Engineer: One target helix carries an arginine just before a glycine, a long charged side chain beside a spot with none. The protein is an Xre family antitoxin from Clostridium, and the binder is a 74-residue minibinder.

Target: MSNVLFLRRGFGLTQDYVAKELGISRPTLSKKENNQLDWTKSEMEILSNIFKKFNKKYTIEEIFFSNNFAISESND

Starting design: MSLEEIERIMQKALYEIFRTAKSSEDFDRLERRLIRELKRLGVDVRGKSPRSREYRKIFKRAMRKAVEAALAAA

A model of the two together, with the target as the first chain:
Amino acid sequence: MSNVLFLRRGFGLTQDYVAKELGISRPTLSKKENNQLDWTKSEMEILSNIFKKFNKKYTIEEIFFSNNFAISESND
Amino acid sequence: MSLEEIERIMQKALYEIFRTAKSSEDFDRLERRLIRELKRLGVDVRGKSPRSREYRKIFKRAMRKAVEAALAAA
Repeated sequence: MSNVLFLRRGFGLTQDYVAKELGISRPTLSKKENNQLDWTKSEMEILSNIFKKFNKKYTIEEIFFSNNFAISESND
Repeated sequence: MSLEEIERIMQKALYEIFRTAKSSEDFDRLERRLIRELKRLGVDVRGKSPRSREYRKIFKRAMRKAVEAALAAA
């Protein structure tokens, strides 16, 4: 599962809302959330802006690149 | 049970769902089961009463806290 799925559900956003904001179908969004399709740069930008309404820390790097690799090096 | 205790139960259960679900569909299944179990305990998050509306508010807050905790632990 992707961080986008986690954040979308955690912030109470629907797939319909997010798919509409991204300009993609709900089934396509589901595949992307399940790591079956990659995100475009435009989609990453839109998602970052959506999630920043809840916390400014949700940059593209935070959402798409910090938790999809090894356990964070900042893990103290 | 107080609303604070109910919220703690919700947050703990939702945290485990975020940590264990293997797909979007698995998350939906686990969440539906949690909602059903809460209803059995008298906590109806899908109802239309003012009490159910309050339960939805704390469920939403618990969900947000759980996802942020799960992402911080990753």

How do they meet?

Analyst: That arginine is the target's R9, which forms salt bridges with binder D28 and E31 and packs against binder F27. Binder F18, V67 and L71 gather around target F6, while binder M63 and R64 meet target G10. Every structure and outcome here is predicted by computation, and none is measured.

Engineer: What does V67G do, in the binder's third helix?

Analyst: The modelled interaction gets stronger, and this variant becomes the incumbent. The valine rests on target F6 and G10, whereas glycine only grazes F6. Elsewhere, binder F18 reaches target R9, and binder S24 and E25 gain hydrogen bonds to target E33 and S30. Glycine usually costs helix stability, but removing bulk here may let the binder settle closer.

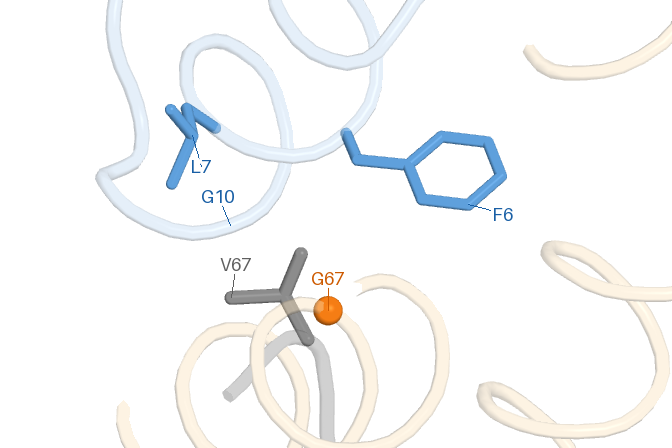
V67G beside target F6, L7 and G10, with the old side chain in gray, the new in orange and target residues in blue. Each close-up shows one of several predicted models, with close polar atoms joined by dashes; only those that persist from model to model count as bonds in the text.

Engineer: And G67Y, at the same position?

Analyst: It scores far below the incumbent. Glycine's light touch on target F6 gives way to a complex that cannot be placed reliably. With glycine ahead of both valine and tyrosine, I infer there is little room here.

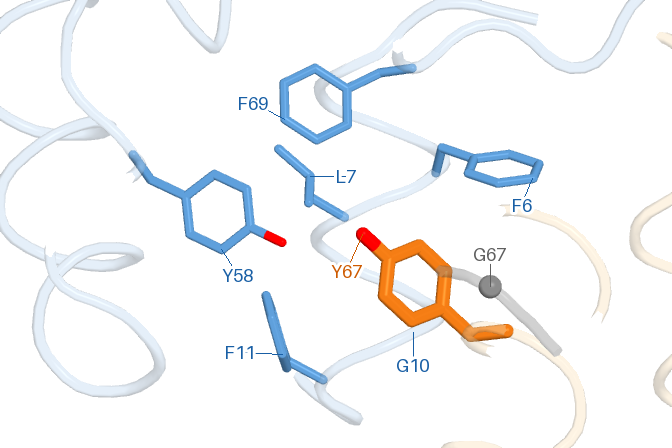
G67Y with target F6, L7, G10 and F11.

Engineer: What about A21W, in the loop after the first helix?

Analyst: Computed binding goes down sharply. The alanine sits against target M1, and with tryptophan no dependable pose emerges. The large ring probably cannot fit where a methyl group does.

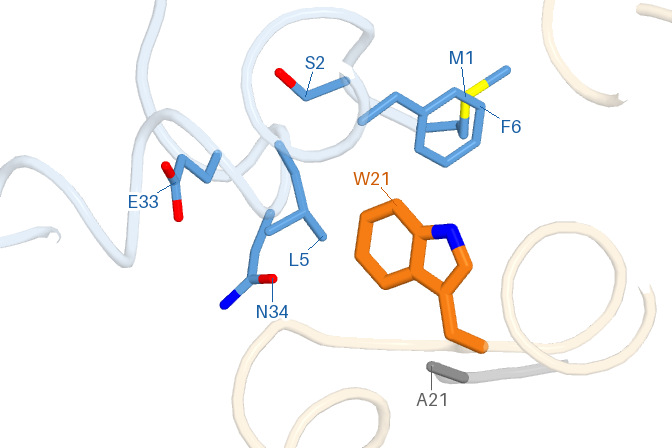
A21W near target M1, L5 and F6.

Engineer: How do E25Q, L71Y and A72S fare together?

Analyst: That variant is a poorer predicted binder, with an uncertain pose. In the incumbent, E25 hydrogen-bonds to target S30 and N34, L71 packs against target N3, F6 and L7, and A72 has no lasting contact. Losing the charge or crowding the leucine's site could hurt, but the edits cannot be separated.

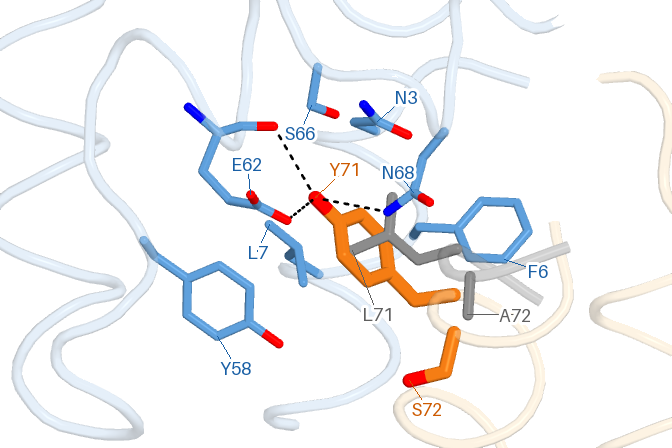
L71Y and A72S with target N3, F6, L7 and Y58.

Engineer: What happens with F27R, in the second helix?

Analyst: The modelled interaction gets much weaker. The phenylalanine lies against target R9, and the arginine variant finds no convincing placement. An aromatic ring suits an arginine neighbour, whereas a second positive charge would likely repel it.

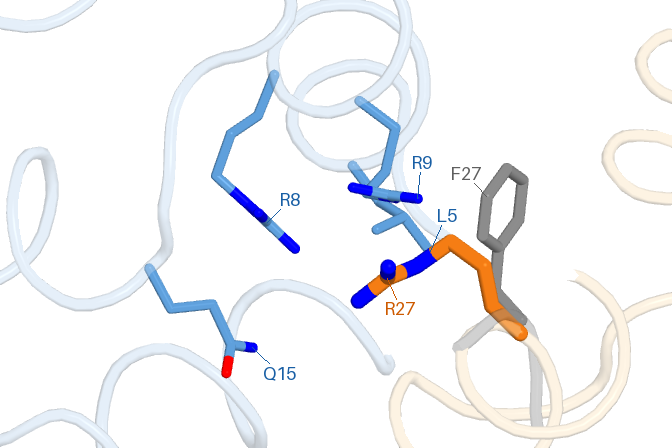
F27R laid onto the earlier design's pose, with target L5, R8, R9 and Q15.

Engineer: And L71M, near the end of the third helix?

Analyst: Computed binding goes up, so the edit is kept. Methionine retains leucine's contacts with target N3, F6 and L7 and adds Y58 and E62. Binder E68 gains a hydrogen bond to target Y58, though binder A70 eases off target F6. The longer, unbranched side chain seems to reach further across this patch.

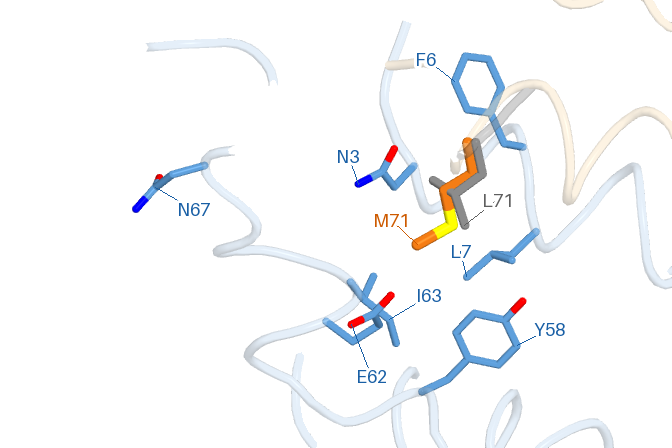
L71M among target N3, F6, L7, Y58 and E62.

Engineer: Where does F27Y land?

Analyst: Far below the incumbent. Phenylalanine's packing on target R9 is replaced by an unresolved pose. Only a hydroxyl is added, so the site may lack room or a partner for it, though the contacts do not settle that.

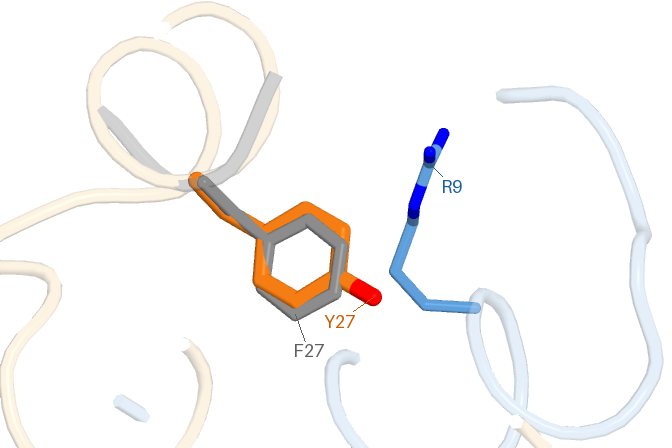
F27Y beside target R9.

Engineer: What comes of K22Y, S23N and R64K together?

Analyst: A much poorer predicted binder, with no trustworthy pose. In the incumbent's loop, K22 brushes target M1, and S23 brushes M1, L5 and N34. Binder R64 packs on target F11, hydrogen-bonds to the backbone of target F54, and makes a backbone-to-backbone bond with target G10. Lysine keeps the charge without arginine's flat, hydrogen-bonding tip, but the loop edits could equally be responsible.

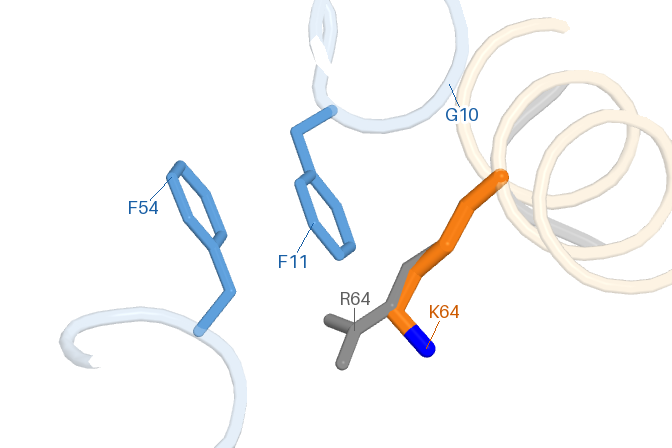
R64K with target G10, F11 and F54.

Engineer: What about A70Q, in the third helix?

Analyst: Computed binding stays about level, and the incumbent stands. Alanine skims target F6, while glutamine packs against it. An added contact does not necessarily improve the prediction.

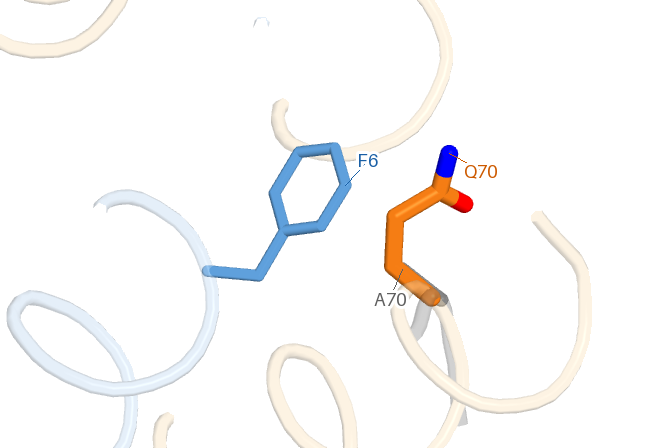
A70Q beside target F6.

Engineer: How does F27A compare?

Analyst: It scores below the incumbent. Alanine still packs on target R9, with a backbone hydrogen bond to it as well, and binder A70 regains its packing on target F6. A methyl group presumably covers the arginine less well than a ring. The drop is smaller than with arginine or tyrosine, suggesting that lost bulk is tolerated more than added charge or polarity.

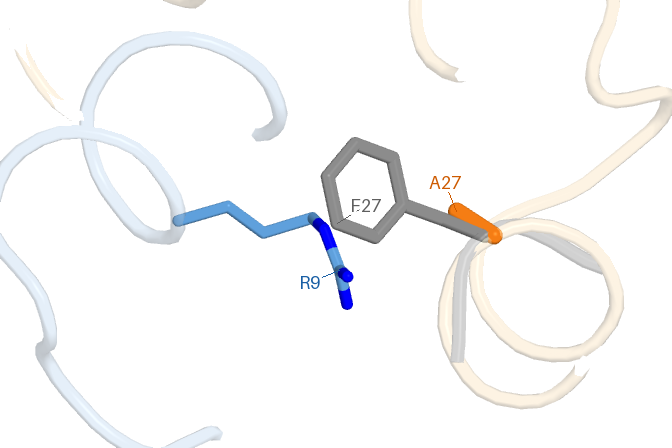
F27A beside target R9.

Engineer: And F18L, in the first helix?

Analyst: The modelled interaction gets far weaker. Phenylalanine spans target F6 and R9, and with leucine the binder has no reliable position. Leucine is also hydrophobic, so the ring's size and flat face probably matter.

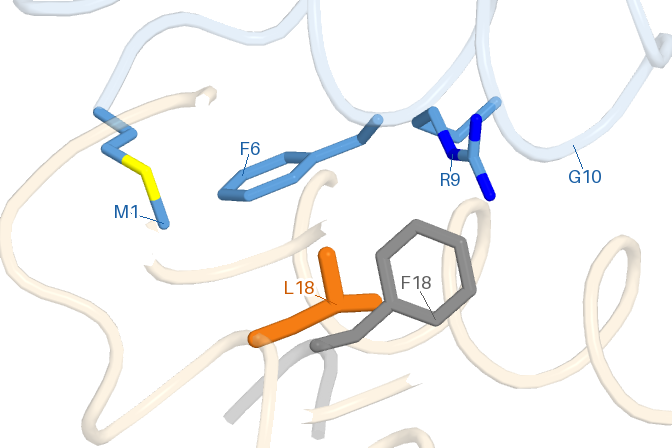
F18L with target M1, F6, R9 and G10.

Engineer: What does Q11E do, earlier in that helix?

Analyst: It gives a better predicted binder and is carried forward. Neither side chain holds a contact with the target, and binder E25 loses its hydrogen bond to target N34. The contacts do not explain the gain.

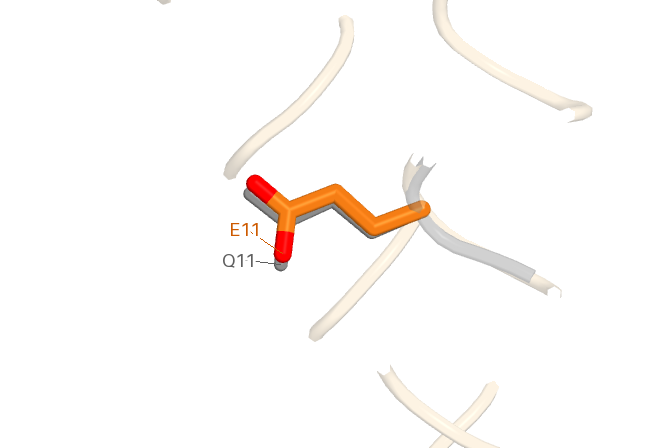
Q11E on the binder, with no target residue close enough to draw.

Engineer: How about K22L, S23E and A74D together?

Analyst: Computed binding goes down steeply, and the pose becomes uncertain. The original residues touch only lightly: K22 at target M1, S23 at target M1, L5 and N34, and the terminal A74 at target N3, F6 and N67. Larger or charged groups may fit these margins badly, but no single edit can be blamed.

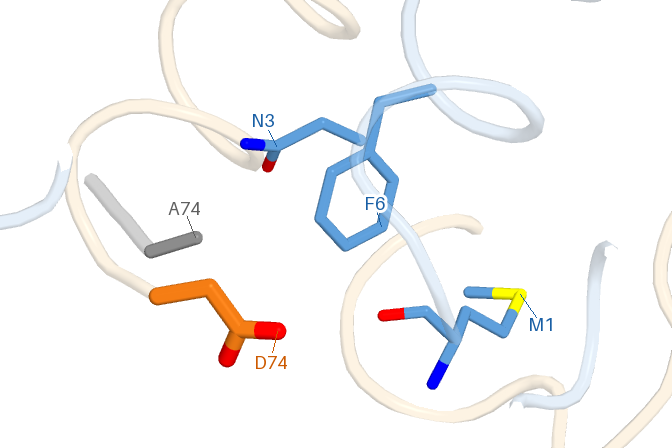
A74D near target M1, N3 and F6.

Engineer: And the combination of I9F, Y55H and I58A in the binder?

Analyst: It scores above the incumbent and takes its place. These positions, one in the first helix and two in the third, make no stable target contact before or after. Binder E25 recovers its hydrogen bond to target N34. The binder's own packing may shift, but that is a guess, and the credit belongs to the set.

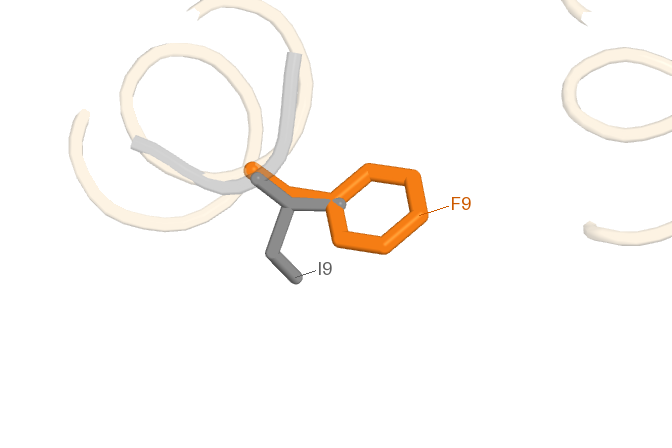
I9F on the binder, with no target residue near enough to show.

Engineer: What about M10I, in the binder's first helix?

Analyst: The modelled interaction is essentially unchanged, so the edit is not kept. Neither hydrophobic side chain engages the target.

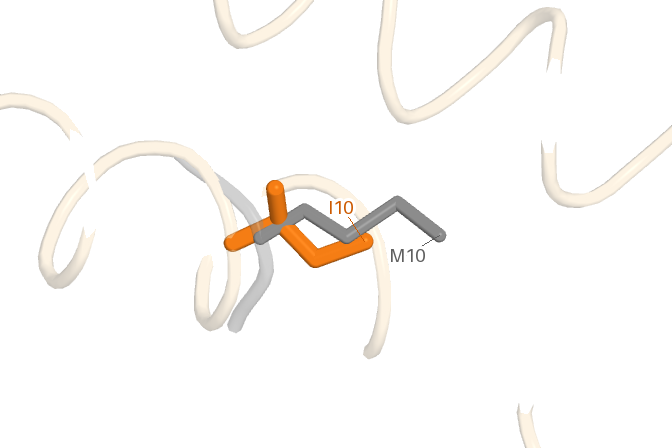
M10I, with no target residue within drawing range.

Engineer: And V45I, in the loop before the third helix?

Analyst: It scores about even with the incumbent, which stays. The edit adds one carbon at a position that has no persistent target contact either way.

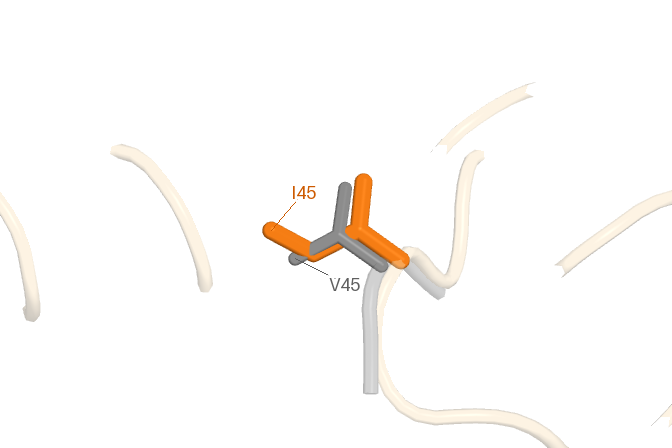
V45I, with no target residue nearby to draw.

Engineer: What happens with E25N, in the second helix?

Analyst: Computed binding goes down. Glutamate hydrogen-bonds to target S30 and N34, while asparagine holds on to neither. Being shorter and neutral, it may lack the reach, the charge or both. The earlier variant containing E25Q fits a preference for glutamate, although other edits accompany it.

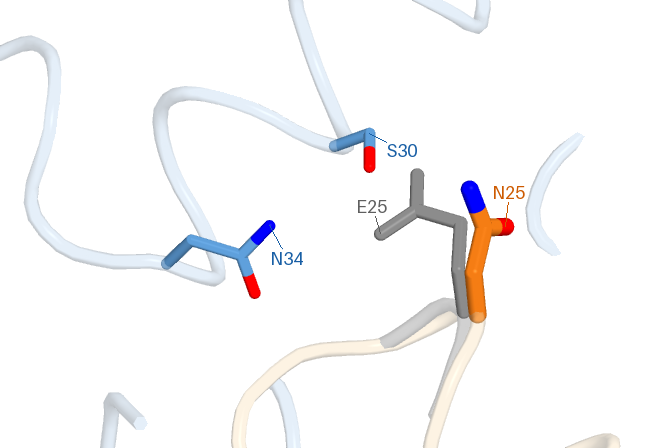
E25N with target S30 and N34.

Engineer: How do S23R, E31S and M63D fare together?

Analyst: The variant is a far poorer predicted binder and has no credible pose. In the incumbent, S23 grazes target M1, L5 and N34, E31 forms a salt bridge with target R9, and M63 packs on target R9 and G10. The edits enlarge a loop residue, remove the bridging acid and put a charge in a packing position. Any of these could contribute.

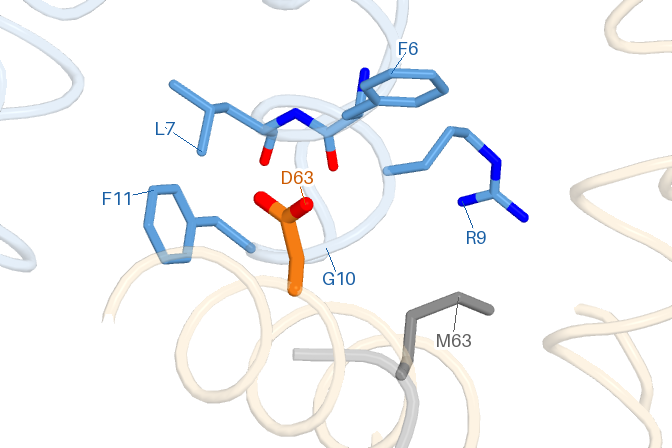
M63D laid onto the earlier design's pose, with target F6, R9 and G10.

Engineer: Which design comes out best overall?

Analyst: The one carrying V67G, L71M, Q11E, I9F, Y55H and I58A. It is a far better predicted binder than the start, and its modelled interface is confident.

Final design: MSLEEIERFMEKALYEIFRTAKSSEDFDRLERRLIRELKRLGVDVRGKSPRSREHRKAFKRAMRKAGEAAMAAA

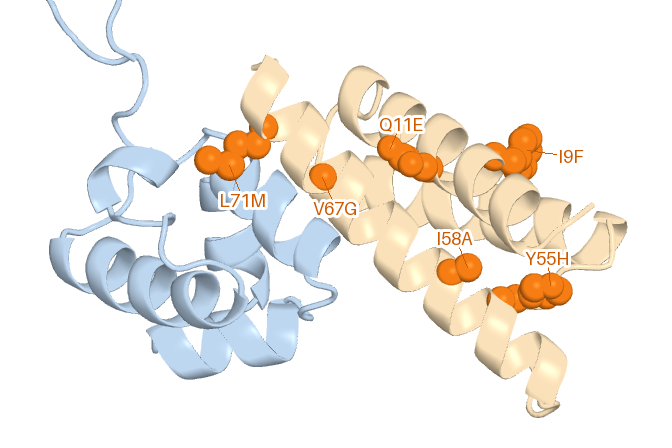
The whole final complex, with the target in pale blue, the binder in pale orange and side chains that differ from the start as orange spheres.

Engineer: So what does this target want from a binder?

Analyst: The predictions favor surrounding target R9 with phenylalanines at binder positions 18 and 27, acids at 28 and 31, and methionine at 63. Near target F6, they favor glycine at binder 67 and a flexible methionine at 71 that reaches target Y58. Binder A21 stays small against target M1.

Polar contacts complete the modelled interface. Binder E25 bonds to target S30 and N34, binder S24 to target R8, Q15, E33 and N34, binder R64 to the backbone of target G10 and F54, and binder E68 to target Y58. Binder positions 24, 28, 31, 63, 64 and 68 are never edited alone, so their preferences are less certain.

The predictions argue against bulky rings at binder 21 or 67, leucine at 18, asparagine at 25, and arginine, tyrosine or alanine in place of F27.